User: What surface does this nanobody cover on its target, 2-amino-4-hydroxy-6-hydroxymethyldihydropteridine pyrophosphokinase from Alphaproteobacteria?

Target: MTELAKIYVALGANLPCDGLSPQETLTEALQRMSGRSVTPVSVSGYWTSPAWPDPARPAYVNAVAEIATDLSAGRLLRVLQDIEDGLGRERNMRWDSRTLDLDIVDYRGLVVDEAELTLPHPRAQERAFVLLPLQEIAPGWVHPVSKRGISELISCLSDEVLAETRPIR

Starting binder: EVKLVESGGGLVQPGGSLRLSCAASGSIQYDLITGWYRQTPGKQRDLVADILDTGRTNYGDSVKGRFTISRDNTKNTVYLQMNSLKPEDTAVYYCYGLQPGKPQYWGQGTQVTVSS

Folding the sequences together gives this model.
């Protein structure tokens, strides 16, 4: 039994959806993954970050999950998109804003640069709301392109960005 | 720290029923997801059923309508009622939990055998 390189997905939500809090929306997304052959192996705690560009909008709740799947990266992306769409449809028929974002952060270290799929996620290393939860479950993570460890990547973020992303107790 | 102990497995004839229990040493009400997977030799573990902290349930296609998952938070126990069992349901059944900030955790498994 050979240990396989791991897959990480970032989750974010900032609006209530059909009586679900943002945290409950993320939890439902994880369950729907299980029903689509995408198994959550580990999940970070929840973190909050301000909405941008308008901080008066509801804050985001963020998490990162390690998942296991036999799906290719492209098929995984499609499953995640289907879950995003499904939760949006159950909330309301208005599509002006989304309550849920699901992104592939890293798919077993694979580097892809295609029109509909870029791996690792092109902005993961710039986002405290990705790196801080990722560090909780993968403190030894190394970015597949830059080869930098997660502690180093976090140290390169500005103090302001880091201060705005806080764990939810 | 949280330990899961499965019970209720065994040998049953086709068309029979079994009820699996999964007792937790810690409180399962803090789990985001609690449920059951099963595994036959040489294959990956397959989802049987799970239940969210909100109470929403989900089932694998092959067991939908025959199996029912439920949770009793006062007993820290998850149940799987398995009806109309078929030989294809023969597997080791694992209880499974997932809490925020921690790796998934599993019971040791209980054998279910459906045979004449």
């Amino acid at each position: 039994m050979t240990e396989l390189a791991k897959i990480y997905v970032a989750l974010g939500a900032n609006l209530p959806c059909d009586g679900l809090s943002p945290q409950e929306t993320l939890t439902e997304a994880l369950q729907r993954m299980s029903g689509r052959s995408v198994t959550p192996v580990s999940v970070s705690g929840y973190w909050t970050s301000p909405a941008w560009p308008d901080p008066a909008r509801p804050a985001y709740v963020n998490a990162v999950a390690e998942i296991a799947t036999d799906l290719s990266a492209g098929r995984l992306l499609r499953v995640l998109q289907d879950i995003e769409d499904g939760l949006g449809r159950e909330r309301n028929m208005r599509w002006d804003s989304r309550t849920l974002d699901l992104d592939i952060v890293d798919y077993r270290g694979l580097v892809v640069d295609e029109a509909e799929l870029t791996l690792p996620h092109p902005r993961a290393q710039e986002r405290a709301f990705v790196l801080l939860p990722l560090q909780e479950i993968a403190p030894g993570w190394v970015h597949p392109v830059s080869k930098r460890g997660i502690s180093e990547l976090i140290s390169c973020l500005s103090d302001e960005v880091l201060a705005e992303t806080r764990p939810i107790r | 720290e949280v330990k899961l102990v499965e019970s209720g497995g065994g040998l049953v004839q086709p068309g029979g029923s079994l009820r699996l229990s999964c007792a937790a040493s810690g409180s399962i009400q803090y789990d985001l997801i609690t449920g059951w997977y099963r595994q036959t030799p040489g294959k990956q573990r397959d989802l049987v059923a799970d239940i969210l902290d909100t109470g929403r349930t989900n089932y694998g296609d092959s067991v939908k309508g025959r199996f029912t998952i439920s949770r009793d938070n006062t007993k820290n126990t998850v149940y799987l009622q398995m009806n109309s069992l078929k030989p294809e349901d023969t597997a080791v059944y694992y209880c499974y939990g997932l809490q925020p900030g921690k790796p998934q955790y599993w019971g040791q498994g209980t054998q279910v055998t459906v045979s004449s």

Model: It covers a helix and a neighbouring strand. Binder loop CDR2 lies along the helix around target T27, E28 and Q31, while CDR3 forms backbone hydrogen bonds with target V41 and V43 in the strand. Numbering is sequential along each chain, with no antibody scheme. All structures and outcomes here are predictions, so experiments might disagree.

User: Binder P100 grazes target V43, S44 and G45. Does P100N improve predicted binding?

Model: No, it is a large predicted regression. The mutant has no reliable pose, perhaps because proline's rigid ring helps shape CDR3.

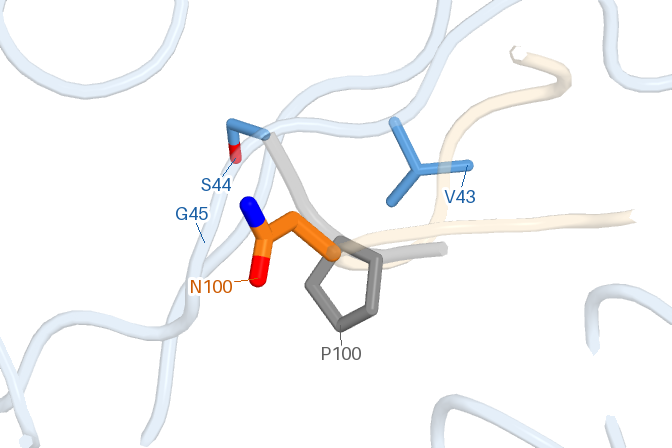
P100N near target V43, S44 and G45, with the old side chain gray, the new one orange and target residues blue. Dashes in these pictures mark polar contacts in a single prediction; the text goes by what most predictions agree on, which may be fewer bonds.

User: Binder L52 rests against target T27, E28 and Q31. Judge L52Y: does modelled binding drop?

Model: Yes, it is predicted to drop steeply. No dependable pose emerges, and tyrosine may be too bulky this close to the helix.

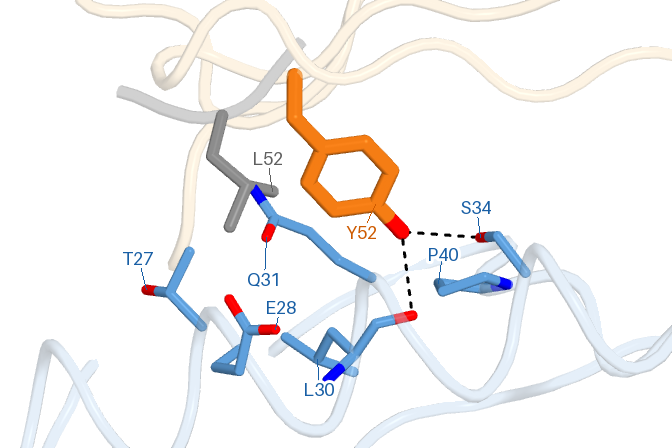
L52Y with target T27, E28, L30 and Q31.

User: Binder N58 lies against target Q31. Would N58T likely compromise the hold?

Model: Yes, the predicted hold is much weaker. Yet T58 keeps that contact and hydrogen-bonds to Q31, binder I33 also reaches Q31, and binder Y37 bonds to target T39. These gains leave the loss unexplained.

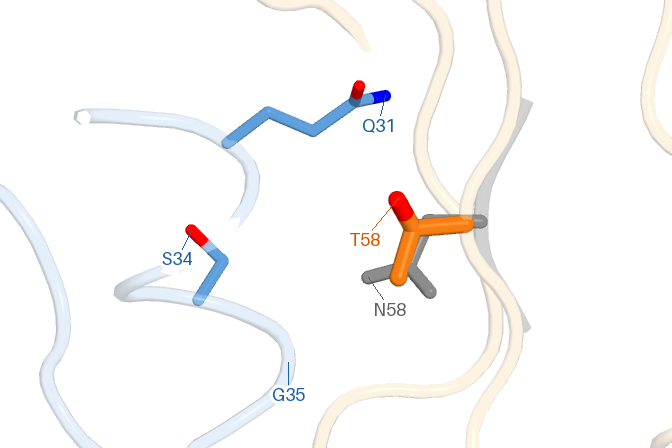
N58T with target Q31, S34 and G35.

User: Is N58G, which removes that side chain beside target Q31, a predicted gain in affinity?

Model: No, it reduces computed affinity. Glycine scarcely reaches Q31, and binder R56 loses its backbone hydrogen bond to that residue, although binder Y37 gains a bond to target S34. Thinner support around Q31 may be the cost.

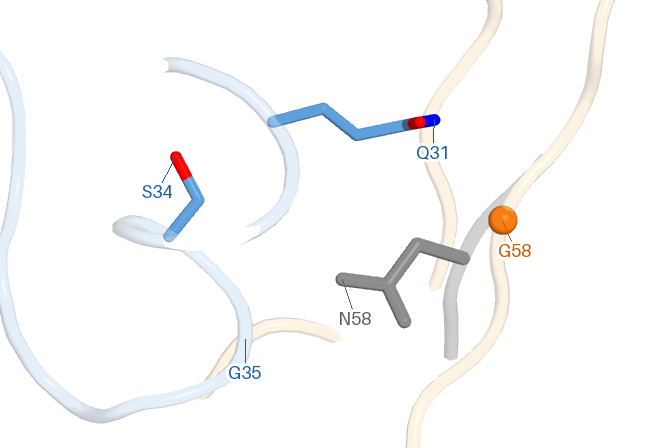
N58G with target Q31, S34 and G35.

User: L52Y/Y96P changes the leucine against target T27, E28 and Q31, plus a tyrosine with no lasting target contact. Is that an improvement?

Model: No, predicted binding is far worse, and the pose is uncertain. L52Y alone behaves similarly, so the effect of Y96P cannot be separated out.

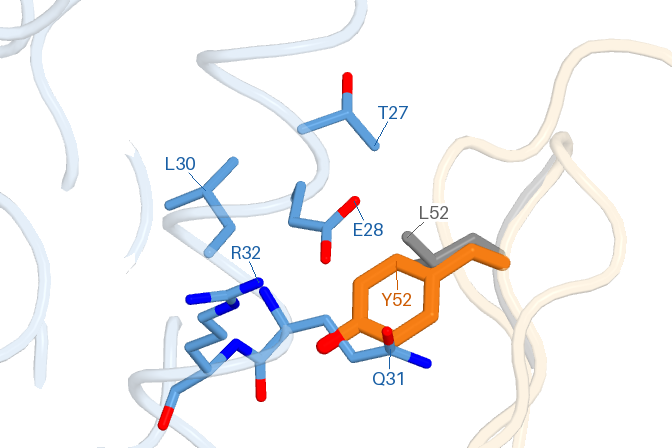
L52Y from L52Y/Y96P, with target T27, E28 and Q31.

User: Judge L52T, at the same leucine against target T27, E28 and Q31: does binding drop?

Model: No, predicted binding climbs, making this mutant the current lead. T52 keeps target T27 and Q31 but releases E28, and binder I33 now meets Q31. A smaller side chain may let the helix sit more comfortably.

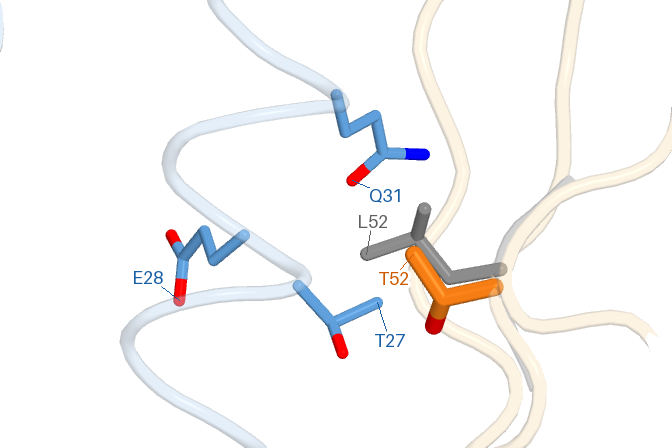
L52T with target T27, E28 and Q31.

User: Binder G101 bonds backbone to backbone with target V43. Would adding G101R likely compromise the hold?

Model: Unlikely; the hold is predicted to tighten, and the current lead becomes L52T/G101R. Arginine preserves the backbone bond, lies against target G45 and E136, and forms a salt bridge with E136. Elsewhere, binder D50 trades packing against target Q31 for a backbone hydrogen bond, and binder R56 loses its packing against target E28. The benefit plausibly comes from covering surface that glycine cannot reach.

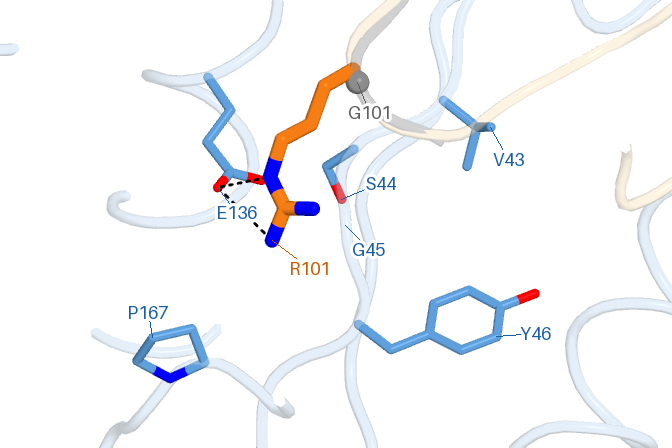
G101R with target V43, G45 and E136.

User: Binder P100 still only brushes target V43, S44 and G45. Is P100N expected to raise affinity in this background?

Model: No, computed affinity falls sharply. Again there is no trustworthy pose, suggesting that asparagine suits this loop position poorly with either neighbour.

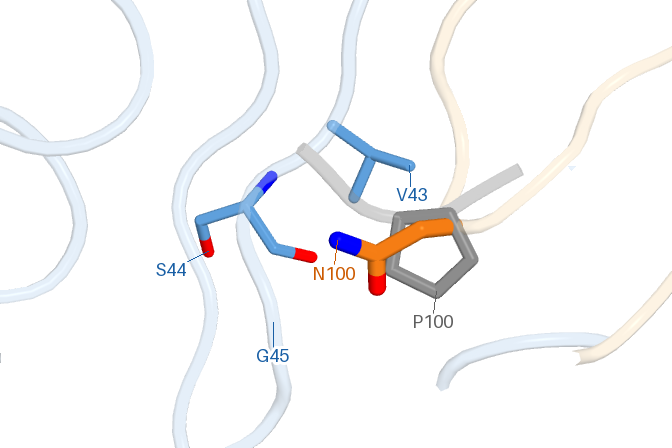
P100N with target V43, S44 and G45.

User: Binder L32 lightly touches target T27, V43 and Y46. Does L32K represent an improvement?

Model: No, it is a major predicted regression, with no settled pose. This largely nonpolar patch probably offers lysine's charge little compensation for lost water.

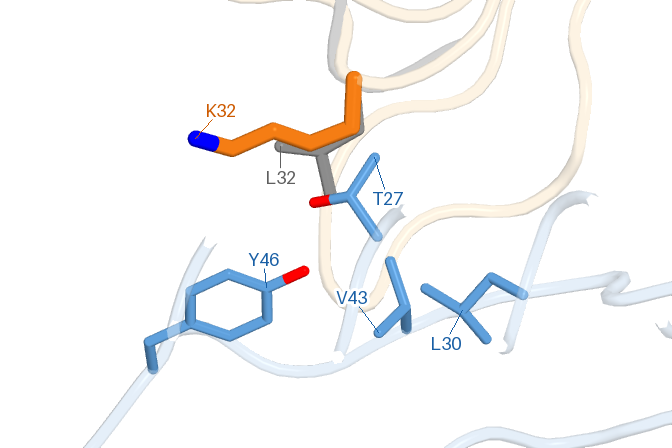
L32K with target T27, L30, V43 and Y46.

User: L32N/T57S alters that same leucine and a threonine that skims target Q31. Does binding drop?

Model: Yes, modelled binding drops a long way. N32 has no stable target contact, while S57 still skims Q31. Binder D50 loses its backbone bond to Q31, though binder L98 gains target P40. Losing the hydrophobic leucine would fit with L32K, but neither mutation is tested alone.

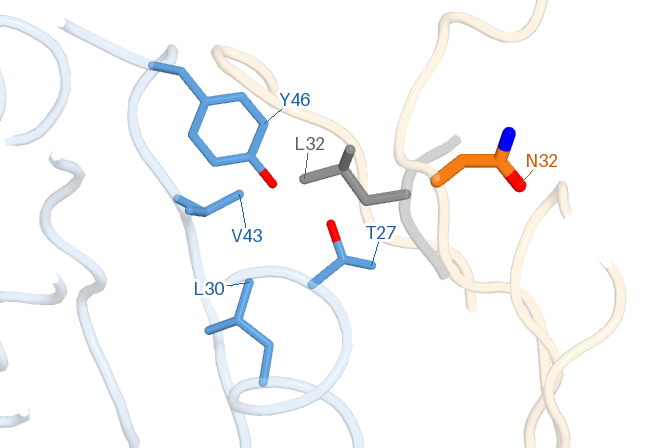
L32N from L32N/T57S, with target T27, L30, V43 and Y46.

User: Binder I33 nestles against target L30 and Q31. Would I33H likely loosen the hold?

Model: Yes, severely, according to the prediction. Histidine keeps both contacts and adds hydrogen bonds to the backbone of target T27 and Q31, so the contacts do not explain it. Burying a polar ring may cost more than those bonds return.

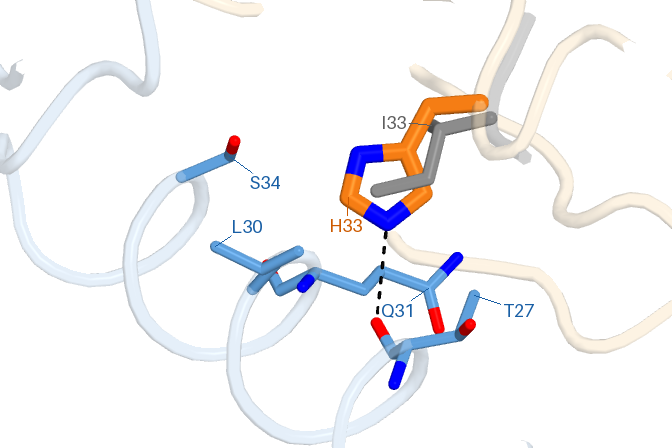
I33H with target T27, L30, Q31 and S34.

User: Binder R56 touches target L20, forms a salt bridge with E28 and has a backbone hydrogen bond to Q31. Is R56E a gain-of-affinity mutation?

Model: No, it greatly reduces predicted affinity. The binder cannot be placed with confidence, plausibly because the reversed charge turns attraction to target E28 into repulsion.

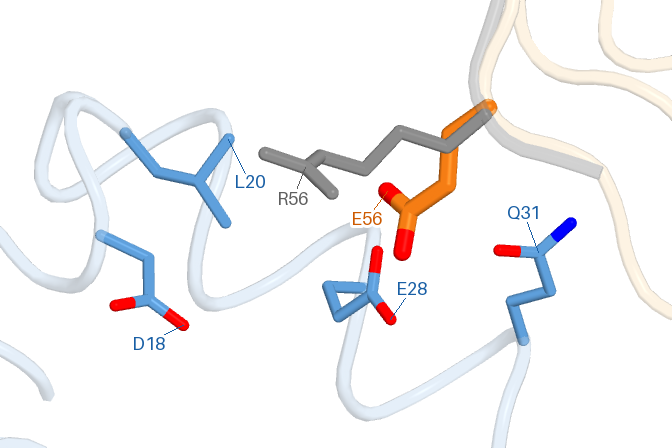
R56E with target D18, L20, E28 and Q31.

User: Binder T54 contacts target E24, while binder N58 rests on target Q31 and bonds to its backbone. Does T54F/N58L improve binding?

Model: No, predicted binding is about the same, so the current lead stays. F54 spreads across target L20, E24 and T27, while L58 touches Q31 without the hydrogen bond. Binder I33 and R56 add packing against target T27 and E28, respectively. Gains and losses may cancel.

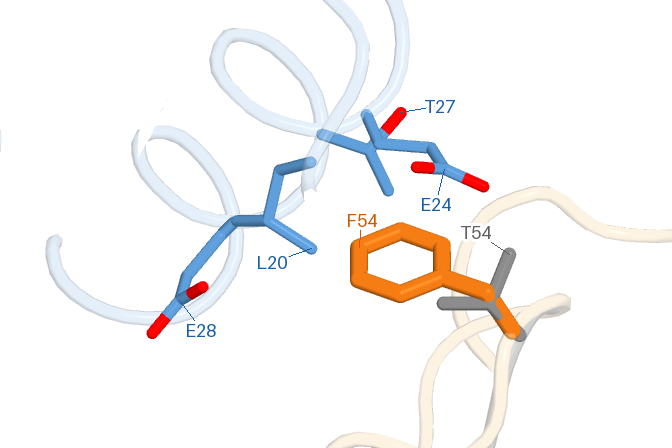
T54F from T54F/N58L, with target L20, E24, T27 and E28.

User: Binder Y30 has no consistent target contact, and binder P100 grazes target V43, S44 and G45. Judge Y30N/P100Q: does binding fall?

Model: Yes, predicted binding falls heavily. The binder shifts, leaving N30 faintly touching target E114 and Q100 faintly touching target D101. Either mutation, or the combination, could be responsible.

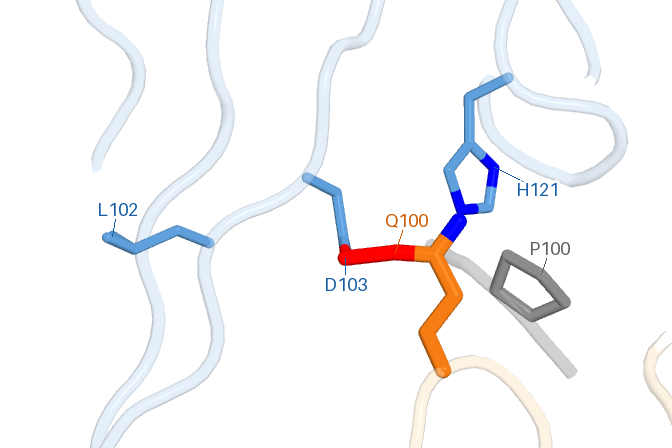
P100Q from Y30N/P100Q, with target L102, D103 and H121.

User: In the current lead, N58 both touches target Q31 and bonds to its backbone. Would N58T compromise the hold here?

Model: Yes, the expected hold is far weaker. T58 keeps the contact without the bond, and binder T54 loses target E24, while binder L98 gains target P40. Threonine fares badly in both backgrounds, so its branched shape may fit poorly.

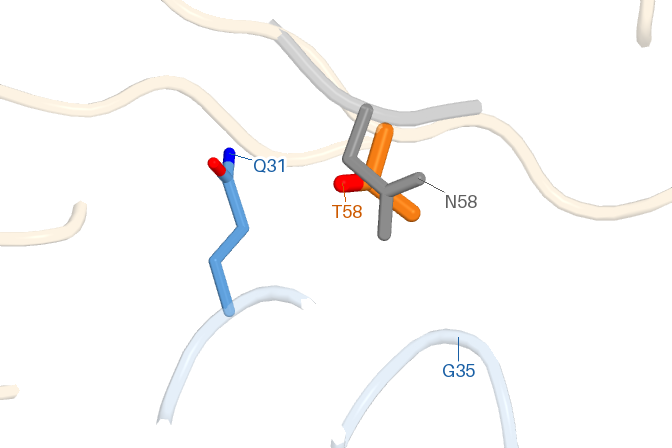
N58T with target Q31 and G35.

User: Binder R101 pairs with the target V43 backbone, contacts G45 and forms a salt bridge with E136. Does R101N gain affinity?

Model: No, computed affinity is essentially unchanged, and arginine stays. N101 retains the V43 bond, lies against target S44 and E136, and bonds to the G45 backbone. The salt bridge therefore seems replaceable by other polar contacts.

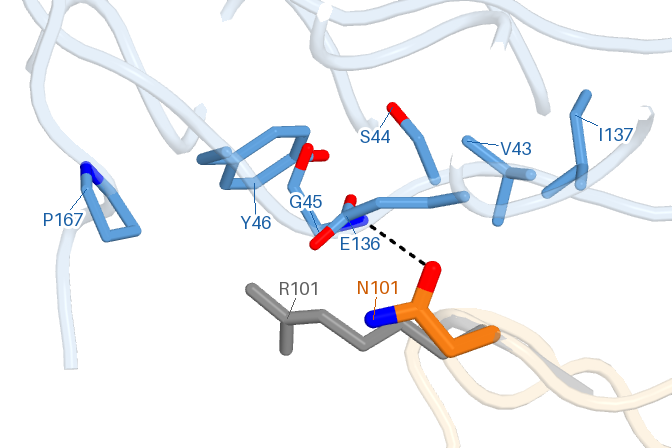
R101N with target V43, S44, G45 and E136.

User: Binder P100 brushes target V43, S44 and G45. Binder Q104 rests on target V41, pairs with its backbone and bonds to the backbone of target P40. Is P100Q/Q104V an improvement?

Model: Yes, predicted binding improves, and this becomes the current lead. Q100 lies along target S44, G45 and Y46 and bonds to the S44 backbone. V104 keeps both V41 interactions but loses the P40 bond. Binder L32 and I33 settle against target T27, and binder Y37 bonds to target S34, while binder D50 loses its backbone bond to target Q31 and binder T54 leaves target E24. Glutamine's reach may help, but it fares badly alongside Y30N, so the credit belongs to the pair.

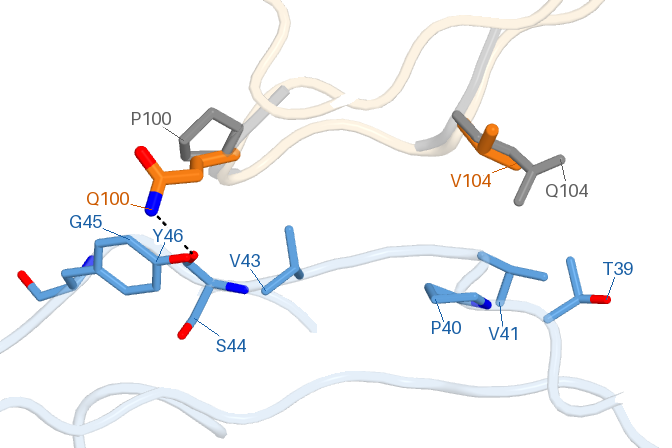
P100Q/Q104V with target P40, V41, S44, G45 and Y46.

User: Which design is best overall?

Model: L52T/P100Q/G101R/Q104V, which has a confidently modelled interface and is predicted to bind far better than the starting nanobody.

Its sequence: EVKLVESGGGLVQPGGSLRLSCAASGSIQYDLITGWYRQTPGKQRDLVADITDTGRTNYGDSVKGRFTISRDNTKNTVYLQMNSLKPEDTAVYYCYGLQQRKPVYWGQGTQVTVSS

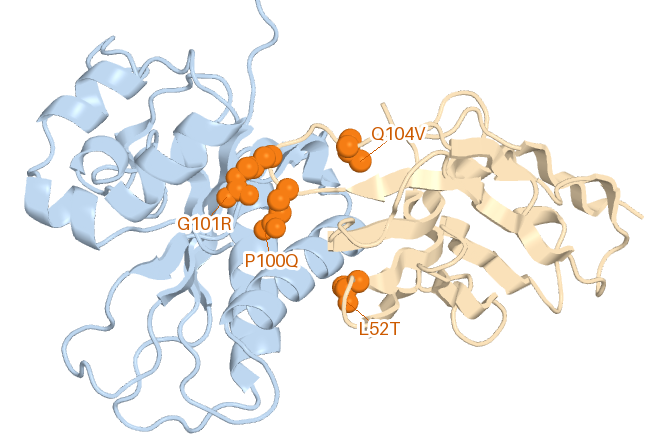
The whole final complex, with the target pale blue, the binder pale orange and side chains that differ from the start as orange spheres.

User: What does this target want from a binder?

Model: Along the helix, the predictions favor aliphatic side chains at binder 32 and 33, near target T27, L30 and Y46, and a compact threonine at binder 52. They also favor binder R56 opposite target E28, with polar binder D50 and N58 bonding to target Q31.

Along the strand, they favor backbone pairing from binder 101 and 104 to target V43 and V41, with binder L98 against target S42 and V43. Binder 101 can use arginine or asparagine to reach target E136, and binder Q100 and V104 are favored together.

In the binder, the predictions argue against lysine at 32, histidine at 33, tyrosine at 52, glutamate at 56, threonine or glycine at 58, and asparagine at 100, even where such a change adds hydrogen bonds.